How does a small helical protein cover a patch of greasy side chains spread over a helix, a strand and a loop, while also accommodating the charged residues among them? That is the problem this site on a cell division inhibitor from Pseudomonadota poses for a 71-residue minibinder. All structures and binding outcomes here are computed, and none has been measured.

Target: MPVLEKTTLIKGRSCAEVFDFCLEGANFPKIFPEPVTPLGKIDIADLRIEQGREFRFRHWMFGFIPANWTVRIREVKDSQHFIDEMVKGPLSAFRHEHLVKAAEGGTLYTDRVTYRAIGGALLERLFVNAYMNRIFEARHRNMQQLLDVVA

Starting binder: MDELLKILDEFKDKLSKAILDIFKKQFKLLEKYPKKHAIKFYDILYDMFKDEDKDIAKLNQKIANYYKNKN

Predicted starting complex, target first:
Amino acid sequence: MPVLEKTTLIKGRSCAEVFDFCLEGANFPKIFPEPVTPLGKIDIADLRIEQGREFRFRHWMFGFIPANWTVRIREVKDSQHFIDEMVKGPLSAFRHEHLVKAAEGGTLYTDRVTYRAIGGALLERLFVNAYMNRIFEARHRNMQQLLDVVA
Amino acid sequence: MDELLKILDEFKDKLSKAILDIFKKQFKLLEKYPKKHAIKFYDILYDMFKDEDKDIAKLNQKIANYYKNKN
């Protein structure tokens, strides 16, 4: 299965700070570069990432093509990582690791995605891979804009 | 449609039939949306491929320009 891994430095933030930001589900739409909206009955004030919890949301691909996702939080290791997995969605498989690691000047934040496109055709993987790279690059820029401590 | 297929034909010696067939499927998908969405779709695809495959990027750019100039 293809693996996409992107790492960025979040300046002036501890692992606990970056991790806590990521555990707050209300922050997801703030960093995701395309519209995402929650599905089902939800309390907006209660979107905390916790092991075993499921979340349903709609991703508006390219701004206008709806894709519904159900993800389950498989593992949370405080201030280290959490892992979610697609239960239902637009791919055959999708597993997403969110990792933090202390570094000089801040925290290294890593998104690691293991996935399989529906059909698994090599050419479909080319387009899906390019799209995911674009999404996660923009996500990391948005995280830096929100979290970096400058001077 | 005929103009879009002519654009694809310009790339028949540069891109595989399998790649060009993906674009034909895209044209069918996008028929149900206003042209502004097609423009956005192909502008994004240009940006995605500009550093990975120059022929795919150029094809997306030509399609986006077609929709921008369509009345």

At the start, binder I19, I22, M48 and F49 cover the target's helical stretch around L123, F127 and A130. Binder L30, Y33, H37 and F41 gather around target F64, while I44 lies against target F62 and R134, and D47 forms a salt bridge with that arginine. Each design modifies the incumbent, meaning the best sequence so far, and is compared with it.

With F23Y in place, predicted binding is weaker than for the starting binder. F23, on helix 2, only grazes target F127, and the tyrosine version yields no reliable pose. The added hydroxyl may be awkward in nonpolar surroundings, but there are no contacts to check that against. F23 stays.

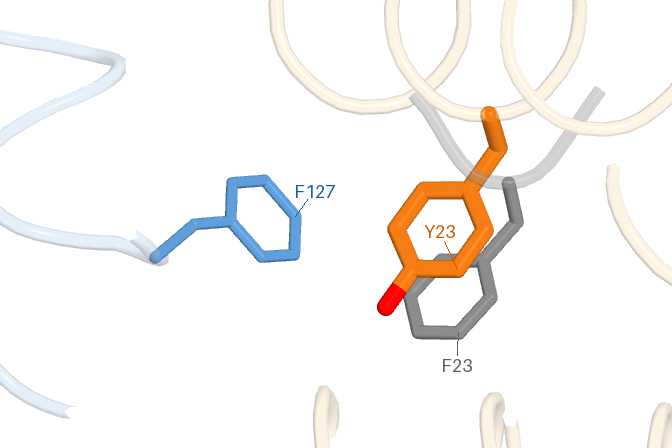
F23Y near target F127, with the old side chain in gray, the new one in orange and target residues in blue. Dashes in these pictures mark polar contacts in a single prediction; only those that persist from model to model count as bonds in the text.

The model says E52K strengthens the interface. The glutamate, in a binder loop, has no lasting target contact, whereas the lysine brushes target A130 and N133. Such light contact hardly explains the gain, so the charge reversal may help indirectly. This design becomes the incumbent.

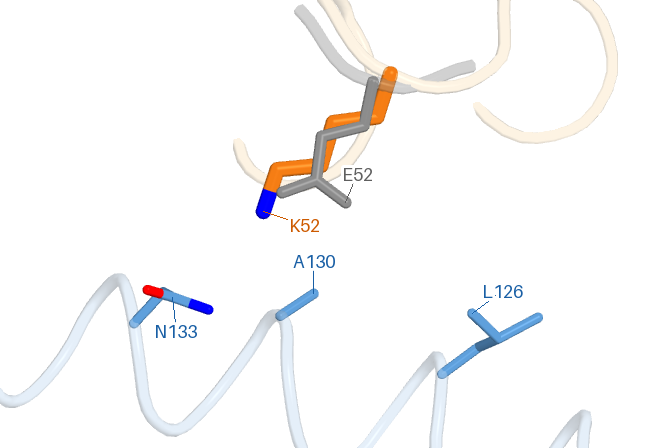
E52K with target L126, A130 and N133.

The sequence containing Q26M is predicted to bind far more tightly. Glutamine at this helix 2 position never settles against the target, but methionine rests on target F127, and binder I22 picks up target L122. A flexible, nonpolar thioether probably suits the aromatic ring better than an amide that needs hydrogen bonds. M26 carries forward.

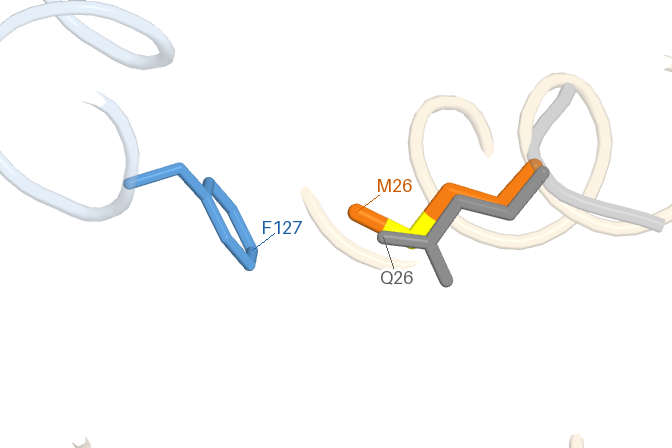
Q26M beside target F127.

Y33T and D47Y together are expected to lower affinity sharply. In the incumbent, loop residue Y33 lies against target F64, and D47 on helix 3 pairs with target R134. The new design cannot be placed with confidence. It gives up both a ring at 33 and a complementary charge at 47, and either loss could be responsible. Both replacements are dropped.

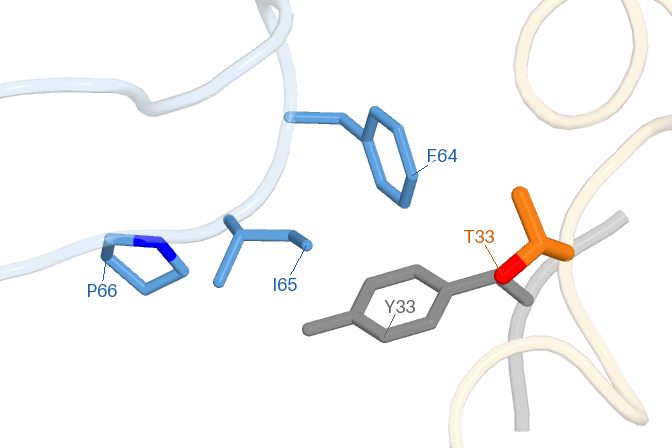
Y33T with target F64, I65 and P66.

With L29F and N60S in place, modelled binding is stronger than for the incumbent. On helix 2, L29 only just reaches target I65, while the larger phenylalanine sits firmly against it. Binder I56 also gains contact with target L126. Position 60, on helix 4, engages the target with neither side chain, so F29 is the likelier cause, although no design separates the two. Both are kept.

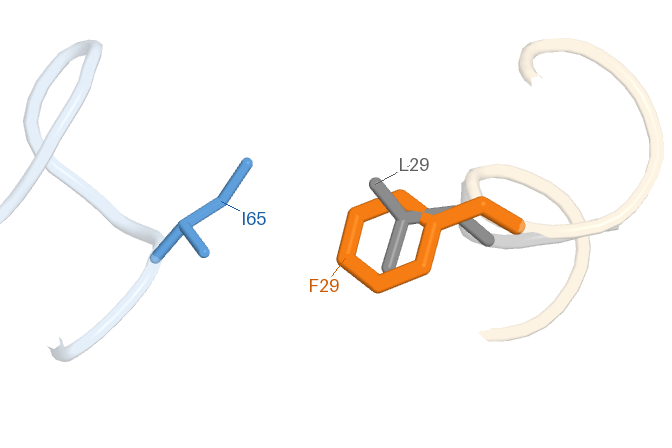
L29F beside target I65.

According to the model, K58E leaves the interface about as strong as before. Neither lysine nor glutamate at this helix 4 position holds a target contact, which presumably explains why reversing the charge matters so little. The incumbent stands.

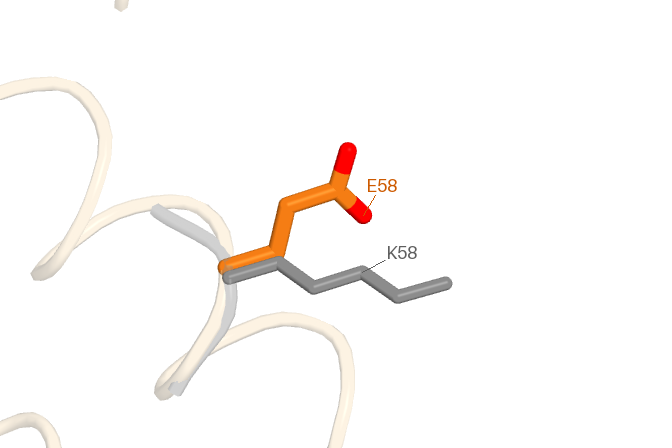
K58E, with no target residue near enough to draw.

The design carrying F27L is predicted to bind about as tightly as the incumbent. Although it follows M26 on helix 2, consecutive helical side chains point roughly 100 degrees apart, and neither residue at 27 steadily meets the target. The replacement is not adopted.

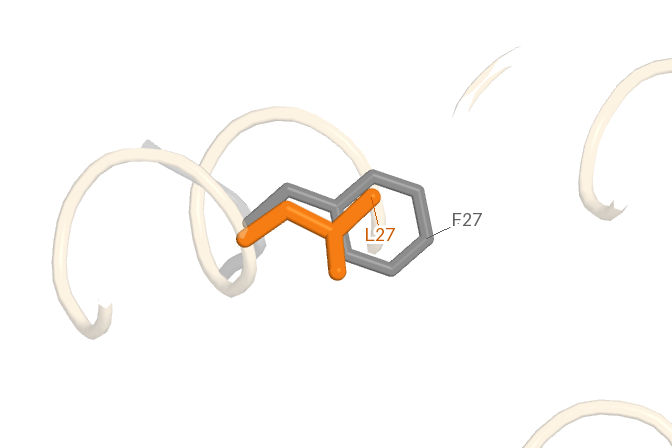
F27L, with no target residue within drawing range.

Combining L30H with I44L is expected to reduce affinity greatly. L30 on helix 2 normally covers target F64, and I44 on helix 3 contacts target F62 and R134. No trustworthy pose emerges for the pair. Histidine adds polarity and leucine shifts a branch point, so either could spoil the fit. Neither is retained.

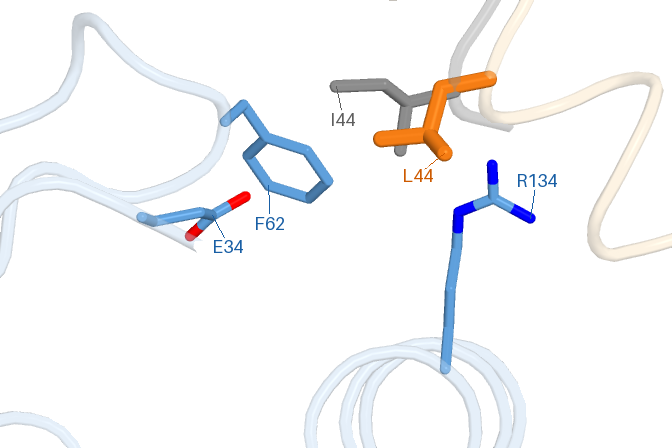
I44L with target E34, F62 and R134.

With D2K in place, computed binding is about the same as for the incumbent. This helix 1 position has no persistent partner on the target before or after, so its charge appears unimportant to the interface. D2 remains.

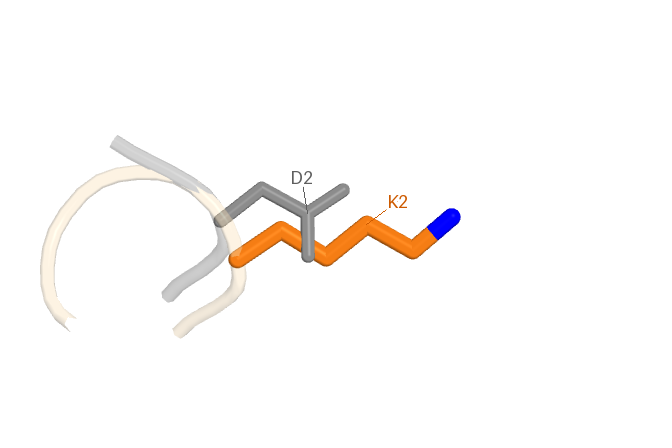
D2K, with no target residue close enough to show.

The model says L30A weakens the interface severely. Leucine reaches target F64, but alanine's lone methyl group loses that contact. Because this replacement comes alone, it is good evidence that nonpolar bulk at position 30 matters, even with other binder residues surrounding the same ring. The incumbent keeps its leucine.

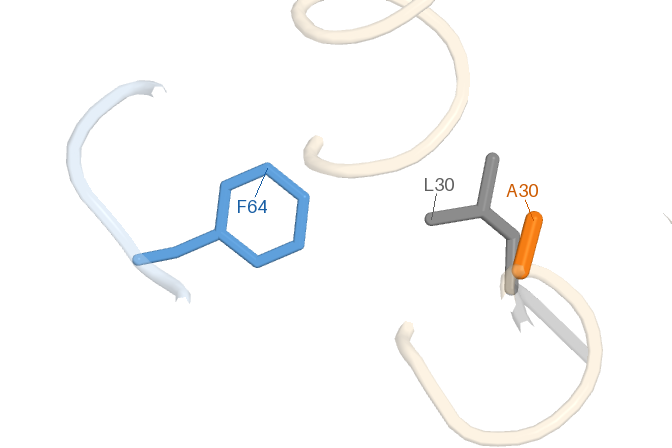
L30A near target F64.

The sequence containing L45F is predicted to bind more loosely. L45 on helix 3 skims target F127, whereas phenylalanine presses against both F62 and F127, and binder A18 gains target L123. However, helix 2 also gives up contacts: I19 with target L126, I22 with L122, and F23 with F127, which it packs against properly in the incumbent. The bigger ring seems to make its own contacts by displacing others, and it is discarded.

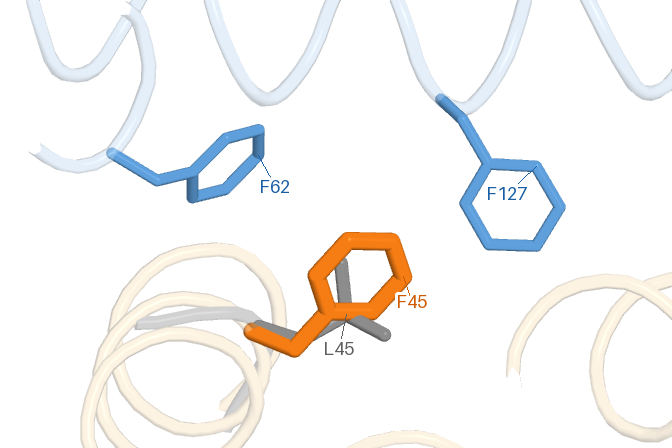
L45F with target F62 and F127.

F29R and L30F in the binder are expected to lower affinity by a wide margin. Arginine loses the hold that F29 has on target I65, while F30 still meets target F64. Binder I22 and F23 also come away from target L122 and F127, respectively. A charge facing a hydrocarbon side chain, crowding at position 30, or both could account for this. The incumbent is unchanged.

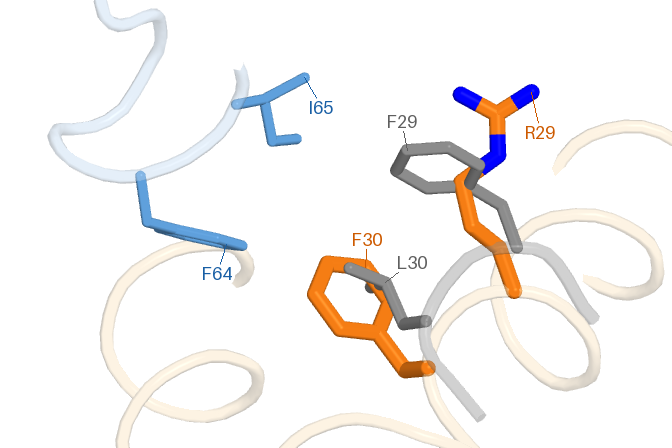
L30F and F29R with target F64 and I65.

With L30N and M48E in place, predicted binding is far weaker than for the incumbent. L30 ordinarily contacts target F64, and M48 on helix 3 lies across target A130, Y131 and R134. The new design has no dependable pose, so nothing shows glutamate pairing with the arginine. Both replacements put polar groups where nonpolar ones pack, a plausible cause that cannot be assigned to either alone. Both are set aside.

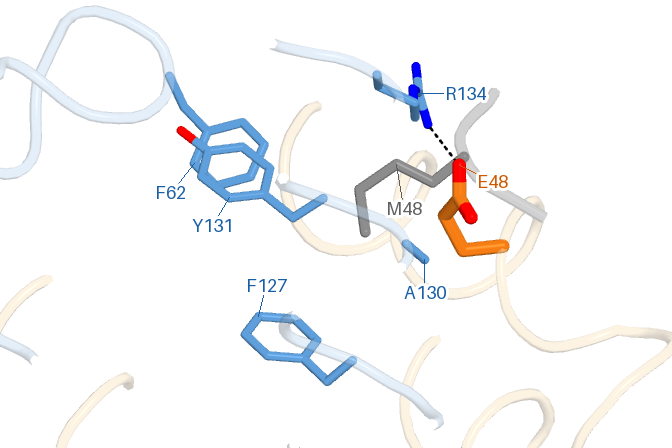
M48E with target F62, F127, A130, Y131 and R134.

In the model, F23W greatly weakens the interface. Phenylalanine sits against target F127, but the larger indole makes only glancing contact. Binder M26 loses F127 too, and I22 loses target L122. Taken with F23Y, this suggests a position with little room for anything larger or more polar than phenylalanine, which stays.

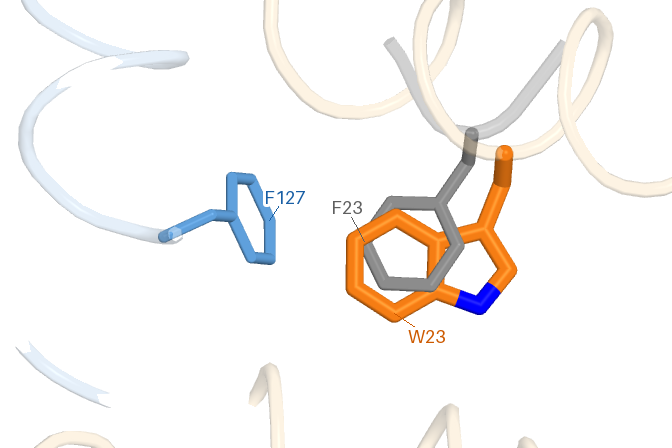
F23W beside target F127.

The design containing Y33H is predicted to bind with essentially unchanged tightness. Histidine lies against target F64 as tyrosine does, and binder L45 gains firmer contact with target F127. A smaller ring apparently suffices in this loop, but it brings no clear advantage, so Y33 remains.

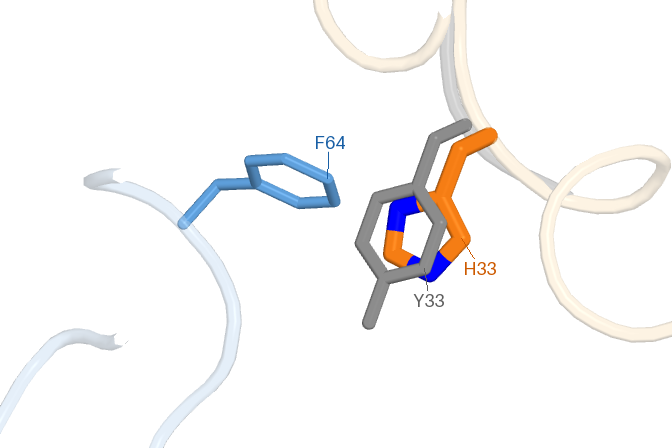
Y33H beside target F64.

I44R in the binder is expected to cut affinity steeply. Arginine keeps contact with target F62 and forms a salt bridge with target E34, but loses isoleucine's packing against target R134. Binder K50 also ends up near R134, bringing like charges together. The new ion pair probably cannot repay the lost packing, the repulsion and the cost of partly removing a charge from water. I44 is retained.

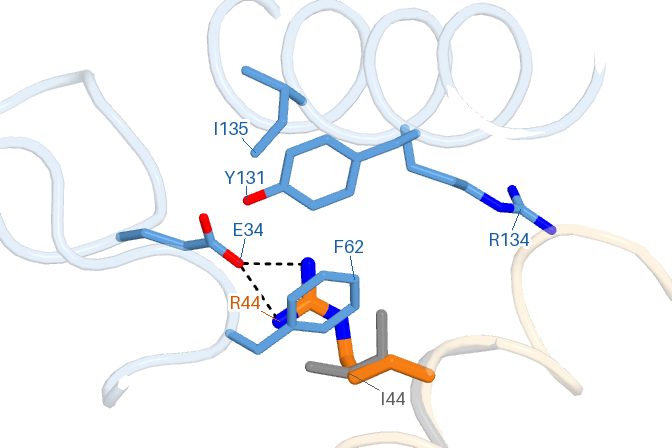
I44R with target E34, F62, Y131, R134 and I135.

The best design overall carries E52K, Q26M, L29F and N60S. It has a confidently modelled interface and is predicted to bind far better than the starting binder.

Final binder: MDELLKILDEFKDKLSKAILDIFKKMFKFLEKYPKKHAIKFYDILYDMFKDKDKDIAKLSQKIANYYKNKN

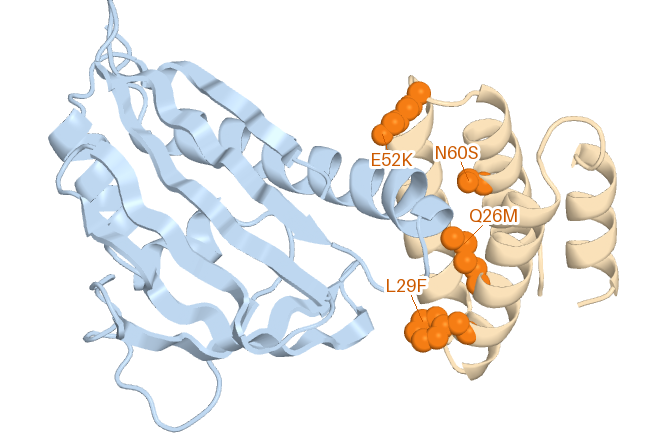
The final complex, with the target in pale blue, the binder in pale orange and side chains that differ from the start as orange spheres.

For this target, the predictions favor a broad, closely fitted nonpolar face. Binder I19, I22, F23, M26, F49 and I56 cover the target's L122, L126 and F127 patch, with methionine much preferred to glutamine at 26. Around target F64 and I65, they favor leucine at 30, a tyrosine or histidine ring at 33 and probably phenylalanine at 29, alongside H37 and F41. Binder I44 and M48 provide nonpolar packing in the region of target F62 and R134, and D47 supplies the arginine's countercharge, though 47 and 48 are never varied alone. At the edge, lysine is preferred to glutamate at 52.

The predictions argue against enlarging binder 23 or 45, trimming 30 to alanine, or placing arginine at 44, even when a new contact results. Polar replacements at 29, 30 and 48 also look risky, although they appear only in combinations. The replacements at 2, 27 and 58, which lack steady target contacts, make little predicted difference.